Editing an antibody against biotin carboxyl carrier protein

The starting design is an antibody Fv that sits across a proline-rich loop and neighbouring strands of its target, the biotin carboxyl carrier protein of bacterial acetyl-CoA carboxylase.

Target: MKEEDLLKKLVQFMKEEGLLELEIRRWGRHIRIVRGHTKPSPTTPREEEPQELPRTEDNLYTIKAPMVGMFYRAPGPGAEPFVREGDRVRVGQTVCIIEAMKIMNEIESEVDGTIVEVLAENAQPVEYGQELFLVRLD

Starting design: VH: QVQLVQSGAEVKKPGASVKVSCKASGYTYTKYYVNWMRQAPGQGLEWMGWIESRSGEAKYADKFQGRVTFTLDTSISTAYMELSRLRSDDTAVYYCARVSEDNIAEIYWGQGTLVTVSS VL: DVVMTQSPLSLPVTLGQPASISCRSSQSLPDKLAEKNFHWYLQKPGQSPQLLIYKASNRASGVPDRFSGSGSGTDFTLKISRVEAEDVGVYYCMQIPQMRWTFGQGTKLEIK

Predicted complex (target, then binder):
């Protein structure tokens, strides 16, 4: 499939699902699509809310779904999950797969830390922005 | 003890369909995949696809896409594989295998079902 | 598509002697996944396949310690330190790239 044809399909998918941002990272390829003419100011706090506050904060970070699709915890049936609760993760480490439109998208950790909880269910659909993993930062 | 029992051997004519069942007993996991394989006479194992227990999501090998359907009735712990538009080269022993999502070493195979396709 | 290539395809062995089977995948899985989803199966004559080694080096329940697995990246090896009569059968390597099971061609182990 030509790259142009892939992009058109992804934009159409975003329109049909009401998505404002889609990001796909595959080995050797990184595609990010943002709909609209302007994004909210960088100074506006994200709606996904920073979690760090008061002395009781655990330095928690939530890895969220960058797209709608089917969530898989492992490379396949009979394979070890990419991560389990209690595992260390590093920036760039694959933590799950989200399959969208027959494309297996490896989702990488954006942080170094320890997986506190796996928030999504294997082989279940996830929505854009749905929380996938709770990570305690180093 | 866990046991997977498949339905009995079948003889079919080209163009027909076959439906193989795979019933588990003693299997306590609720999150699992059922994989289907086949093995033509004198040949190696060939993967056909899988179905996931909770979502009902299925994946099919490209070779079988459009001809095979997997279903699962969790209430009787039975998986089904239906292969349509049979050809003579579909003659094989068909296997089911269950693998737990929680423990990948917990994998069990059915005894196999011989499907013979001849005119 | 990933292809798993076994060598040898036929392996006659004298009882009590060591045996070695190699398996090469046509591409490495990313992020150290190759070992985590690489397995060995044994199909004894007249039987269904059975899990022998999982995650490249872990023996399945009931598997004697004369069986060992090793390897990383694209190259994996199964070893039997001393072959016994019950070890006869066809050995398959298997990997799970992109949610799909992929088997090697099989290695038929026979007592000569």

Binder residues are marked HC (heavy chain) or LC (light chain) and numbered sequentially along each chain; unmarked residues belong to the target. Both chains surround the loop from Pro75 to Glu80, while the second HC binding loop reaches Met70, Glu99 and Ala123. All structures and effects on binding here are computed, not measured. Each round edits the best design so far, called the reference.

Q: HC Val99 rests against Pro77 and Gly78. Would HC Val99 to Asn be expected to raise or lower binding?

A: Lower it, most likely. Asn only grazes those residues, and HC Ser55 loses its hydrogen bond to Ala123. A polar amide probably suits the proline ring less well than valine does.

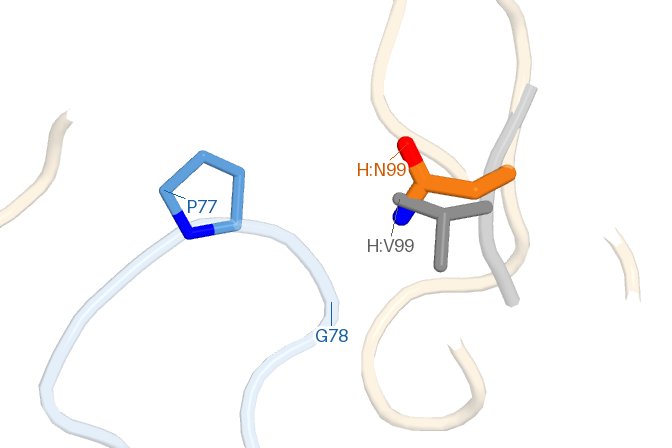
HC Val99 to Asn beside Pro77 and Gly78, with the old side chain gray, the new one orange and target residues blue. Dashes in these pictures mark polar contacts in a single prediction; a bond that most other predictions lack is treated as absent in the text.

Q: HC Ile104 just brushes Gly78. Does HC Ile104 to Leu give the target a stronger partner than the reference?

A: No, a weaker one is predicted. Leu lies against Gly78, Ala79 and Glu80, but the binder shifts, so accommodating it may disturb the wider fit.

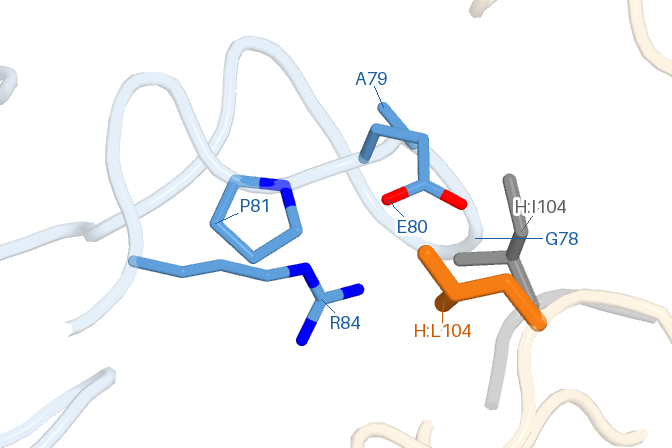
HC Ile104 to Leu near Gly78, Ala79 and Glu80.

Q: HC Glu52 contacts Ala123, HC Asp102 grazes Arg84, and LC Ile96 covers Gly76, Pro77 and Ala79. Does combining HC Glu52 to Asp, HC Asp102 to Gln and LC Ile96 to Leu help or hurt?

A: It hurts predicted binding badly. The binder cannot be placed reliably, so contacts offer no explanation, and no single edit can be blamed.

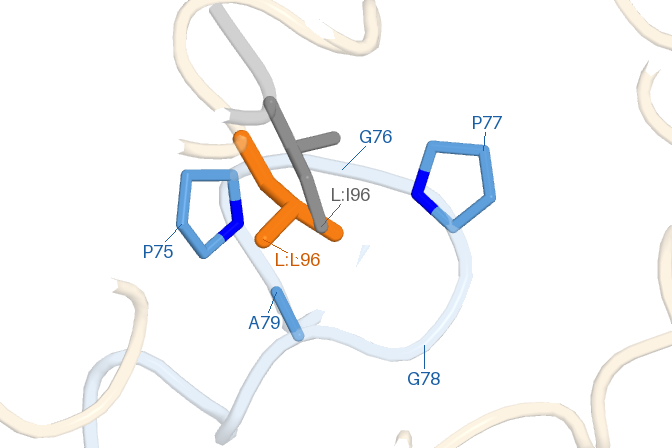
LC Ile96 to Leu beside Pro75 through Ala79.

Q: LC Phe38 has no lasting target contact. Is LC Phe38 to Leu harmful or helpful to the complex?

A: Neither; it is modelled as roughly neutral. Leu also stays off the target, which may explain this, although LC Gln98 now meets Met104. The reference stands.

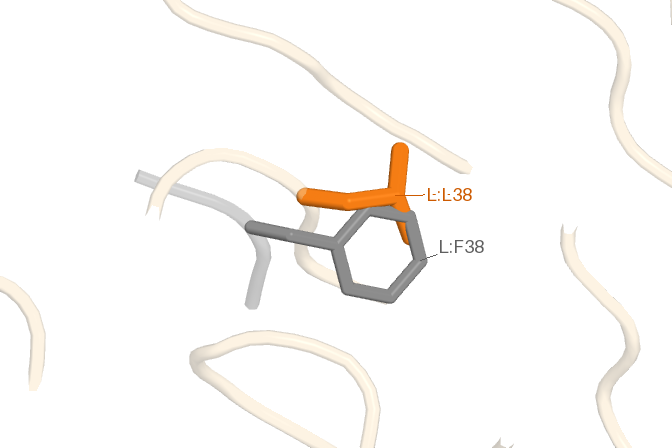
LC Phe38 to Leu, with no target residue close enough to show.

Q: LC Asp31 makes no consistent contact with the target. Would LC Asp31 to Glu be expected to raise or lower binding?

A: Raise it, most likely, and the edit is carried forward. Glu finds no steady partner either, so contacts do not explain the gain.

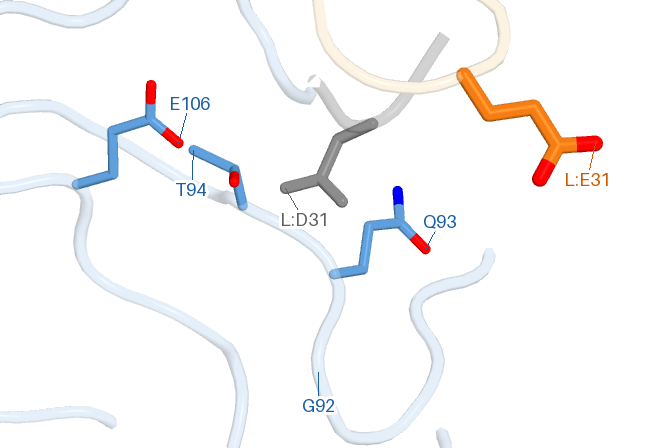
LC Asp31 to Glu, shown with Gln93, Thr94 and Glu106.

Q: HC Glu57 leans on Met70, close to the similarly negative Glu99. Does HC Glu57 to Tyr make a stronger partner?

A: Yes, a stronger one is predicted, and it becomes the reference. Tyr keeps the Met70 contact and hydrogen-bonds to Glu99, while LC Gln98 gains contact with Met104. Relief of charge repulsion is a likely reason.

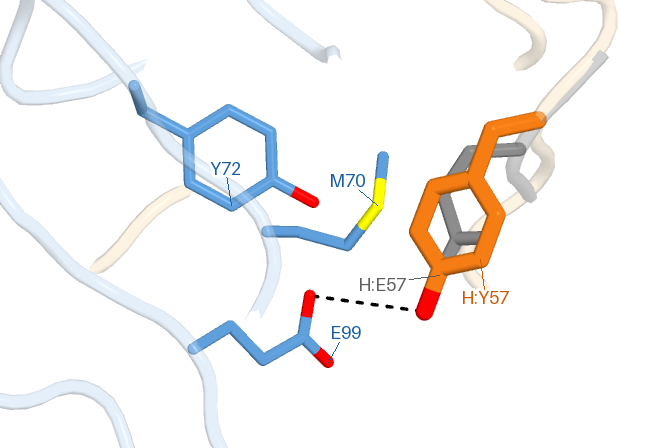
HC Glu57 to Tyr beside Met70, Tyr72 and Glu99.

Q: HC Glu52 touches Ala123, and LC Pro97 skims Pro75. LC Gln98 contacts Met104 and hydrogen-bonds to Glu106 and the Pro75 backbone. Do HC Glu52 to Tyr, LC Pro97 to Leu and LC Gln98 to Asn together help or hurt?

A: They help predicted binding, and all three are kept. Tyr spans Asn122 and Ala123, Leu still skims Pro75, and Asn retains Pro75 and Met104 but releases Glu106. HC Asn35 now meets Pro77. Added packing may outweigh the loss of polar links, including HC Arg54 with Glu121, HC Tyr57 with Glu99 and HC Glu101 with Asn122, but no edit can be credited alone.

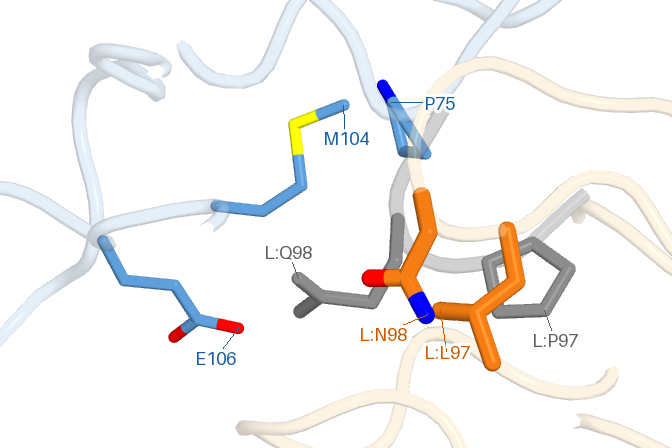
LC Gln98 to Asn and LC Pro97 to Leu near Pro75, Met104 and Glu106.

Q: HC Tyr33 lies against Pro77 and hydrogen-bonds to Asn122. LC Asn37 contacts Pro75, which LC Leu97 brushes. Is combining HC Tyr33 to Glu, LC Asn37 to Ile and LC Leu97 to Met harmful or helpful?

A: Very harmful, by prediction. Glu keeps Pro77 and bonds to the Gly78 backbone instead of Asn122, Ile touches Pro75, and Met reaches Pro75 and Glu106. HC Tyr57 gains Tyr72, but other HC contacts with Pro77, Asn122 and Ala123 disappear. Losing the aromatic ring is a plausible cause, though the edits are not separated here.

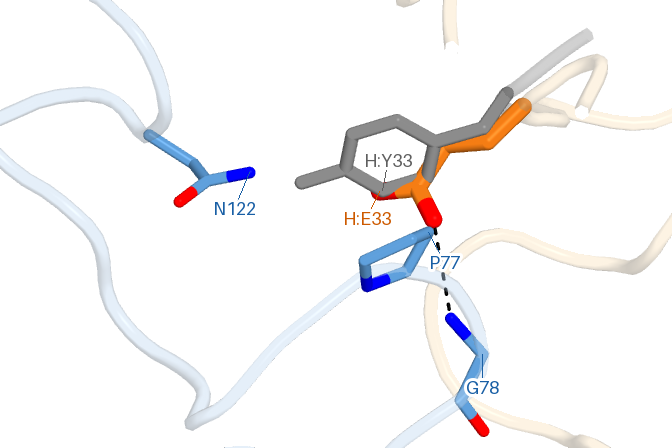
HC Tyr33 to Glu beside Pro77, Gly78 and Asn122.

Q: In the reference, HC Tyr33 still bridges Pro77 and Asn122. Would HC Tyr33 to Ser alone be expected to raise or lower binding?

A: Lower it sharply, most likely. Ser scarcely reaches Pro77, and both it and HC Tyr52 lose Asn122; contacts gained elsewhere do not compensate. Tyrosine apparently supplies both a ring to cover the proline and the reach for a hydrogen bond.

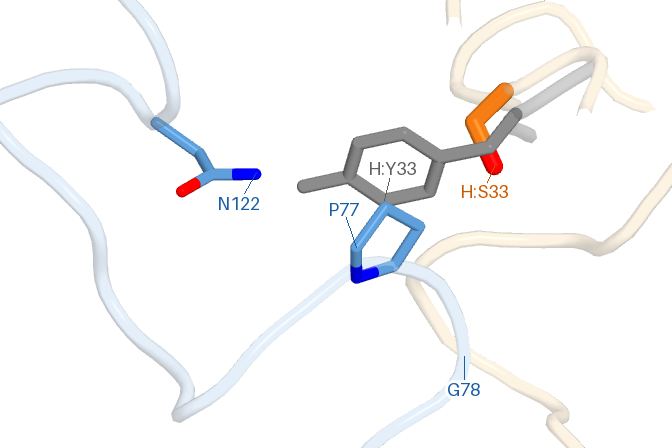
HC Tyr33 to Ser beside Pro77, Gly78 and Asn122.

Q: LC Pro30 has no regular partner on the target. Does LC Pro30 to Ser make a stronger binder?

A: No, an equivalent one is predicted, so Pro stays. LC Leu29 and LC Ile96 pick up Pro75, but Ser itself remains unengaged, suggesting that this position contributes little.

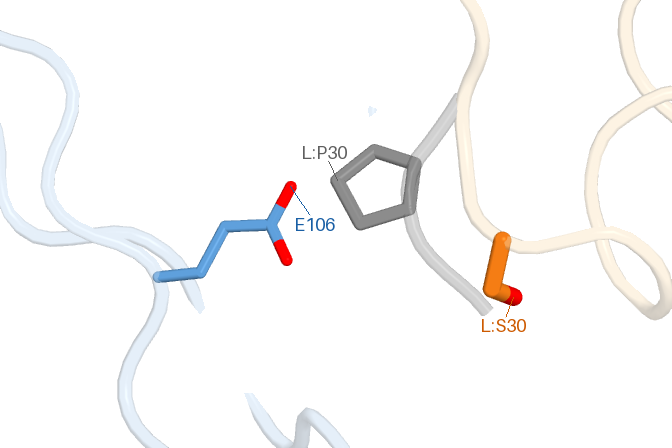
LC Pro30 to Ser, shown with Glu106.

Q: HC Trp50 presses against Tyr72 and Pro77. Does HC Trp50 to Gly help or hurt?

A: It hurts computed binding. Gly holds neither residue. HC Tyr57 picks up Tyr72 and HC Ser55 settles against Ala123, but these probably cannot replace the broad indole surface.

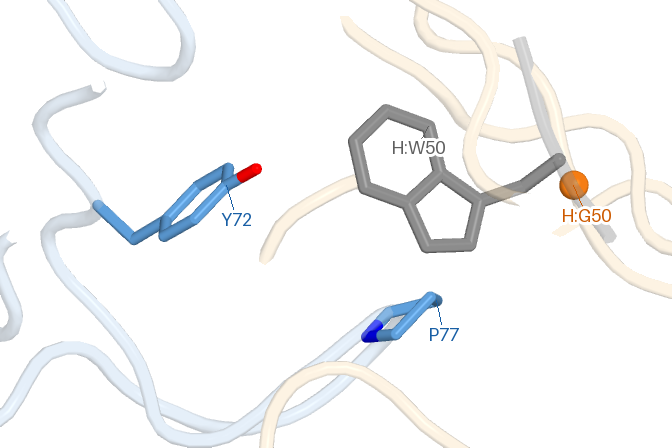
HC Trp50 to Gly beside Tyr72 and Pro77.

Q: LC Glu31 lacks a stable target contact. Is LC Glu31 to Asp, restoring the original residue, harmful or helpful?

A: Neither; the prediction is roughly neutral, and Glu stays. Asp likewise makes no steady contact. The earlier gain from Glu may therefore depend on context or reflect uncertainty in the prediction.

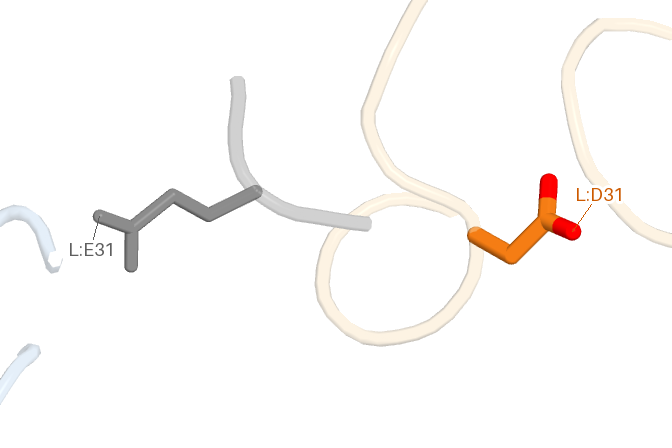
LC Glu31 to Asp, with the old binder laid onto the new pose and no target residue close enough to show.

Q: HC Asn103 shares a backbone-to-backbone hydrogen bond with Gly78. Would HC Asn103 to Asp be expected to raise or lower binding?

A: Neither; it would likely leave binding unchanged, and the reference stands. Asp makes the same bond, presumably because it does not involve the side chain.

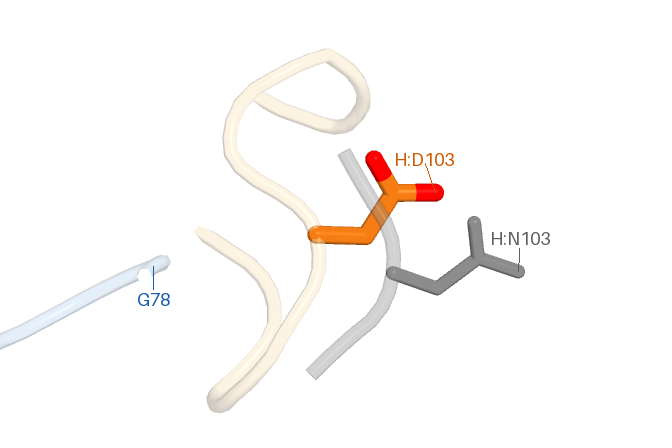
HC Asn103 to Asp beside Gly78.

Q: LC Ile96 covers Gly76, Pro77 and Ala79. Does LC Ile96 to Val give the target a stronger partner?

A: No, an equivalent one is expected, so Ile stays. Val keeps only Gly76, but HC Ile104 settles onto Gly78, perhaps offsetting the loss.

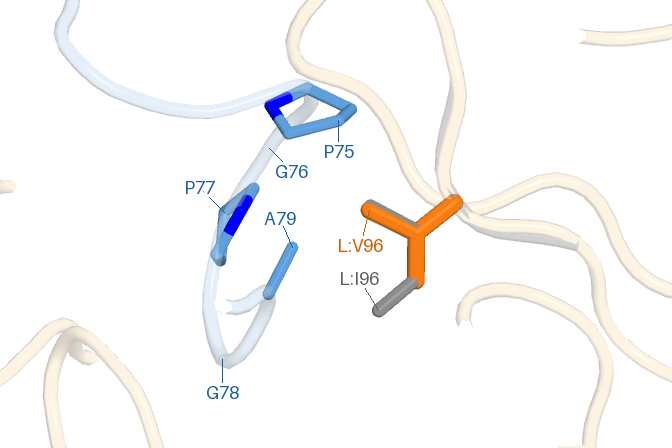
LC Ile96 to Val beside Pro75 through Ala79.

The best design comes from round seven and is predicted to bind far better than the start. It carries HC Glu52 to Tyr, HC Glu57 to Tyr, LC Asp31 to Glu, LC Pro97 to Leu and LC Gln98 to Asn.

Final design: VH: QVQLVQSGAEVKKPGASVKVSCKASGYTYTKYYVNWMRQAPGQGLEWMGWIYSRSGYAKYADKFQGRVTFTLDTSISTAYMELSRLRSDDTAVYYCARVSEDNIAEIYWGQGTLVTVSS VL: DVVMTQSPLSLPVTLGQPASISCRSSQSLPEKLAEKNFHWYLQKPGQSPQLLIYKASNRASGVPDRFSGSGSGTDFTLKISRVEAEDVGVYYCMQILNMRWTFGQGTKLEIK

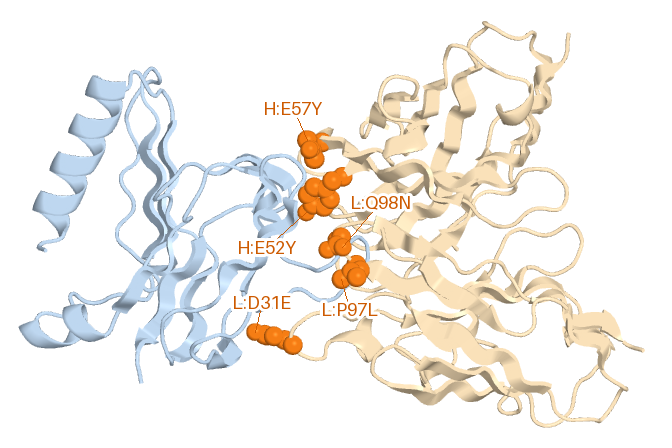
The final complex, with the target pale blue, the binder pale orange and side chains that differ from the start as orange spheres.

The predictions favor aromatic and nonpolar side chains around Pro77: Tyr at HC 33, which also bonds to Asn122, Trp at HC 50 and Val at HC 99. Either Ile or Val serves at LC 96. Beside Met70 and Glu99, they favor Tyr over an acid at HC 57; Tyr at HC 52 is supported only as part of a combination. The modelled interface also uses backbone bonds to Gly78 and Pro75, packing by LC Met99, and lysines left untested at HC 59, facing Glu99, and LC 36 and 55, facing Glu80. The predictions argue against shrinking the aromatics around Pro77, putting a polar amide at HC 99, or placing Leu at HC 104, even though it adds contacts.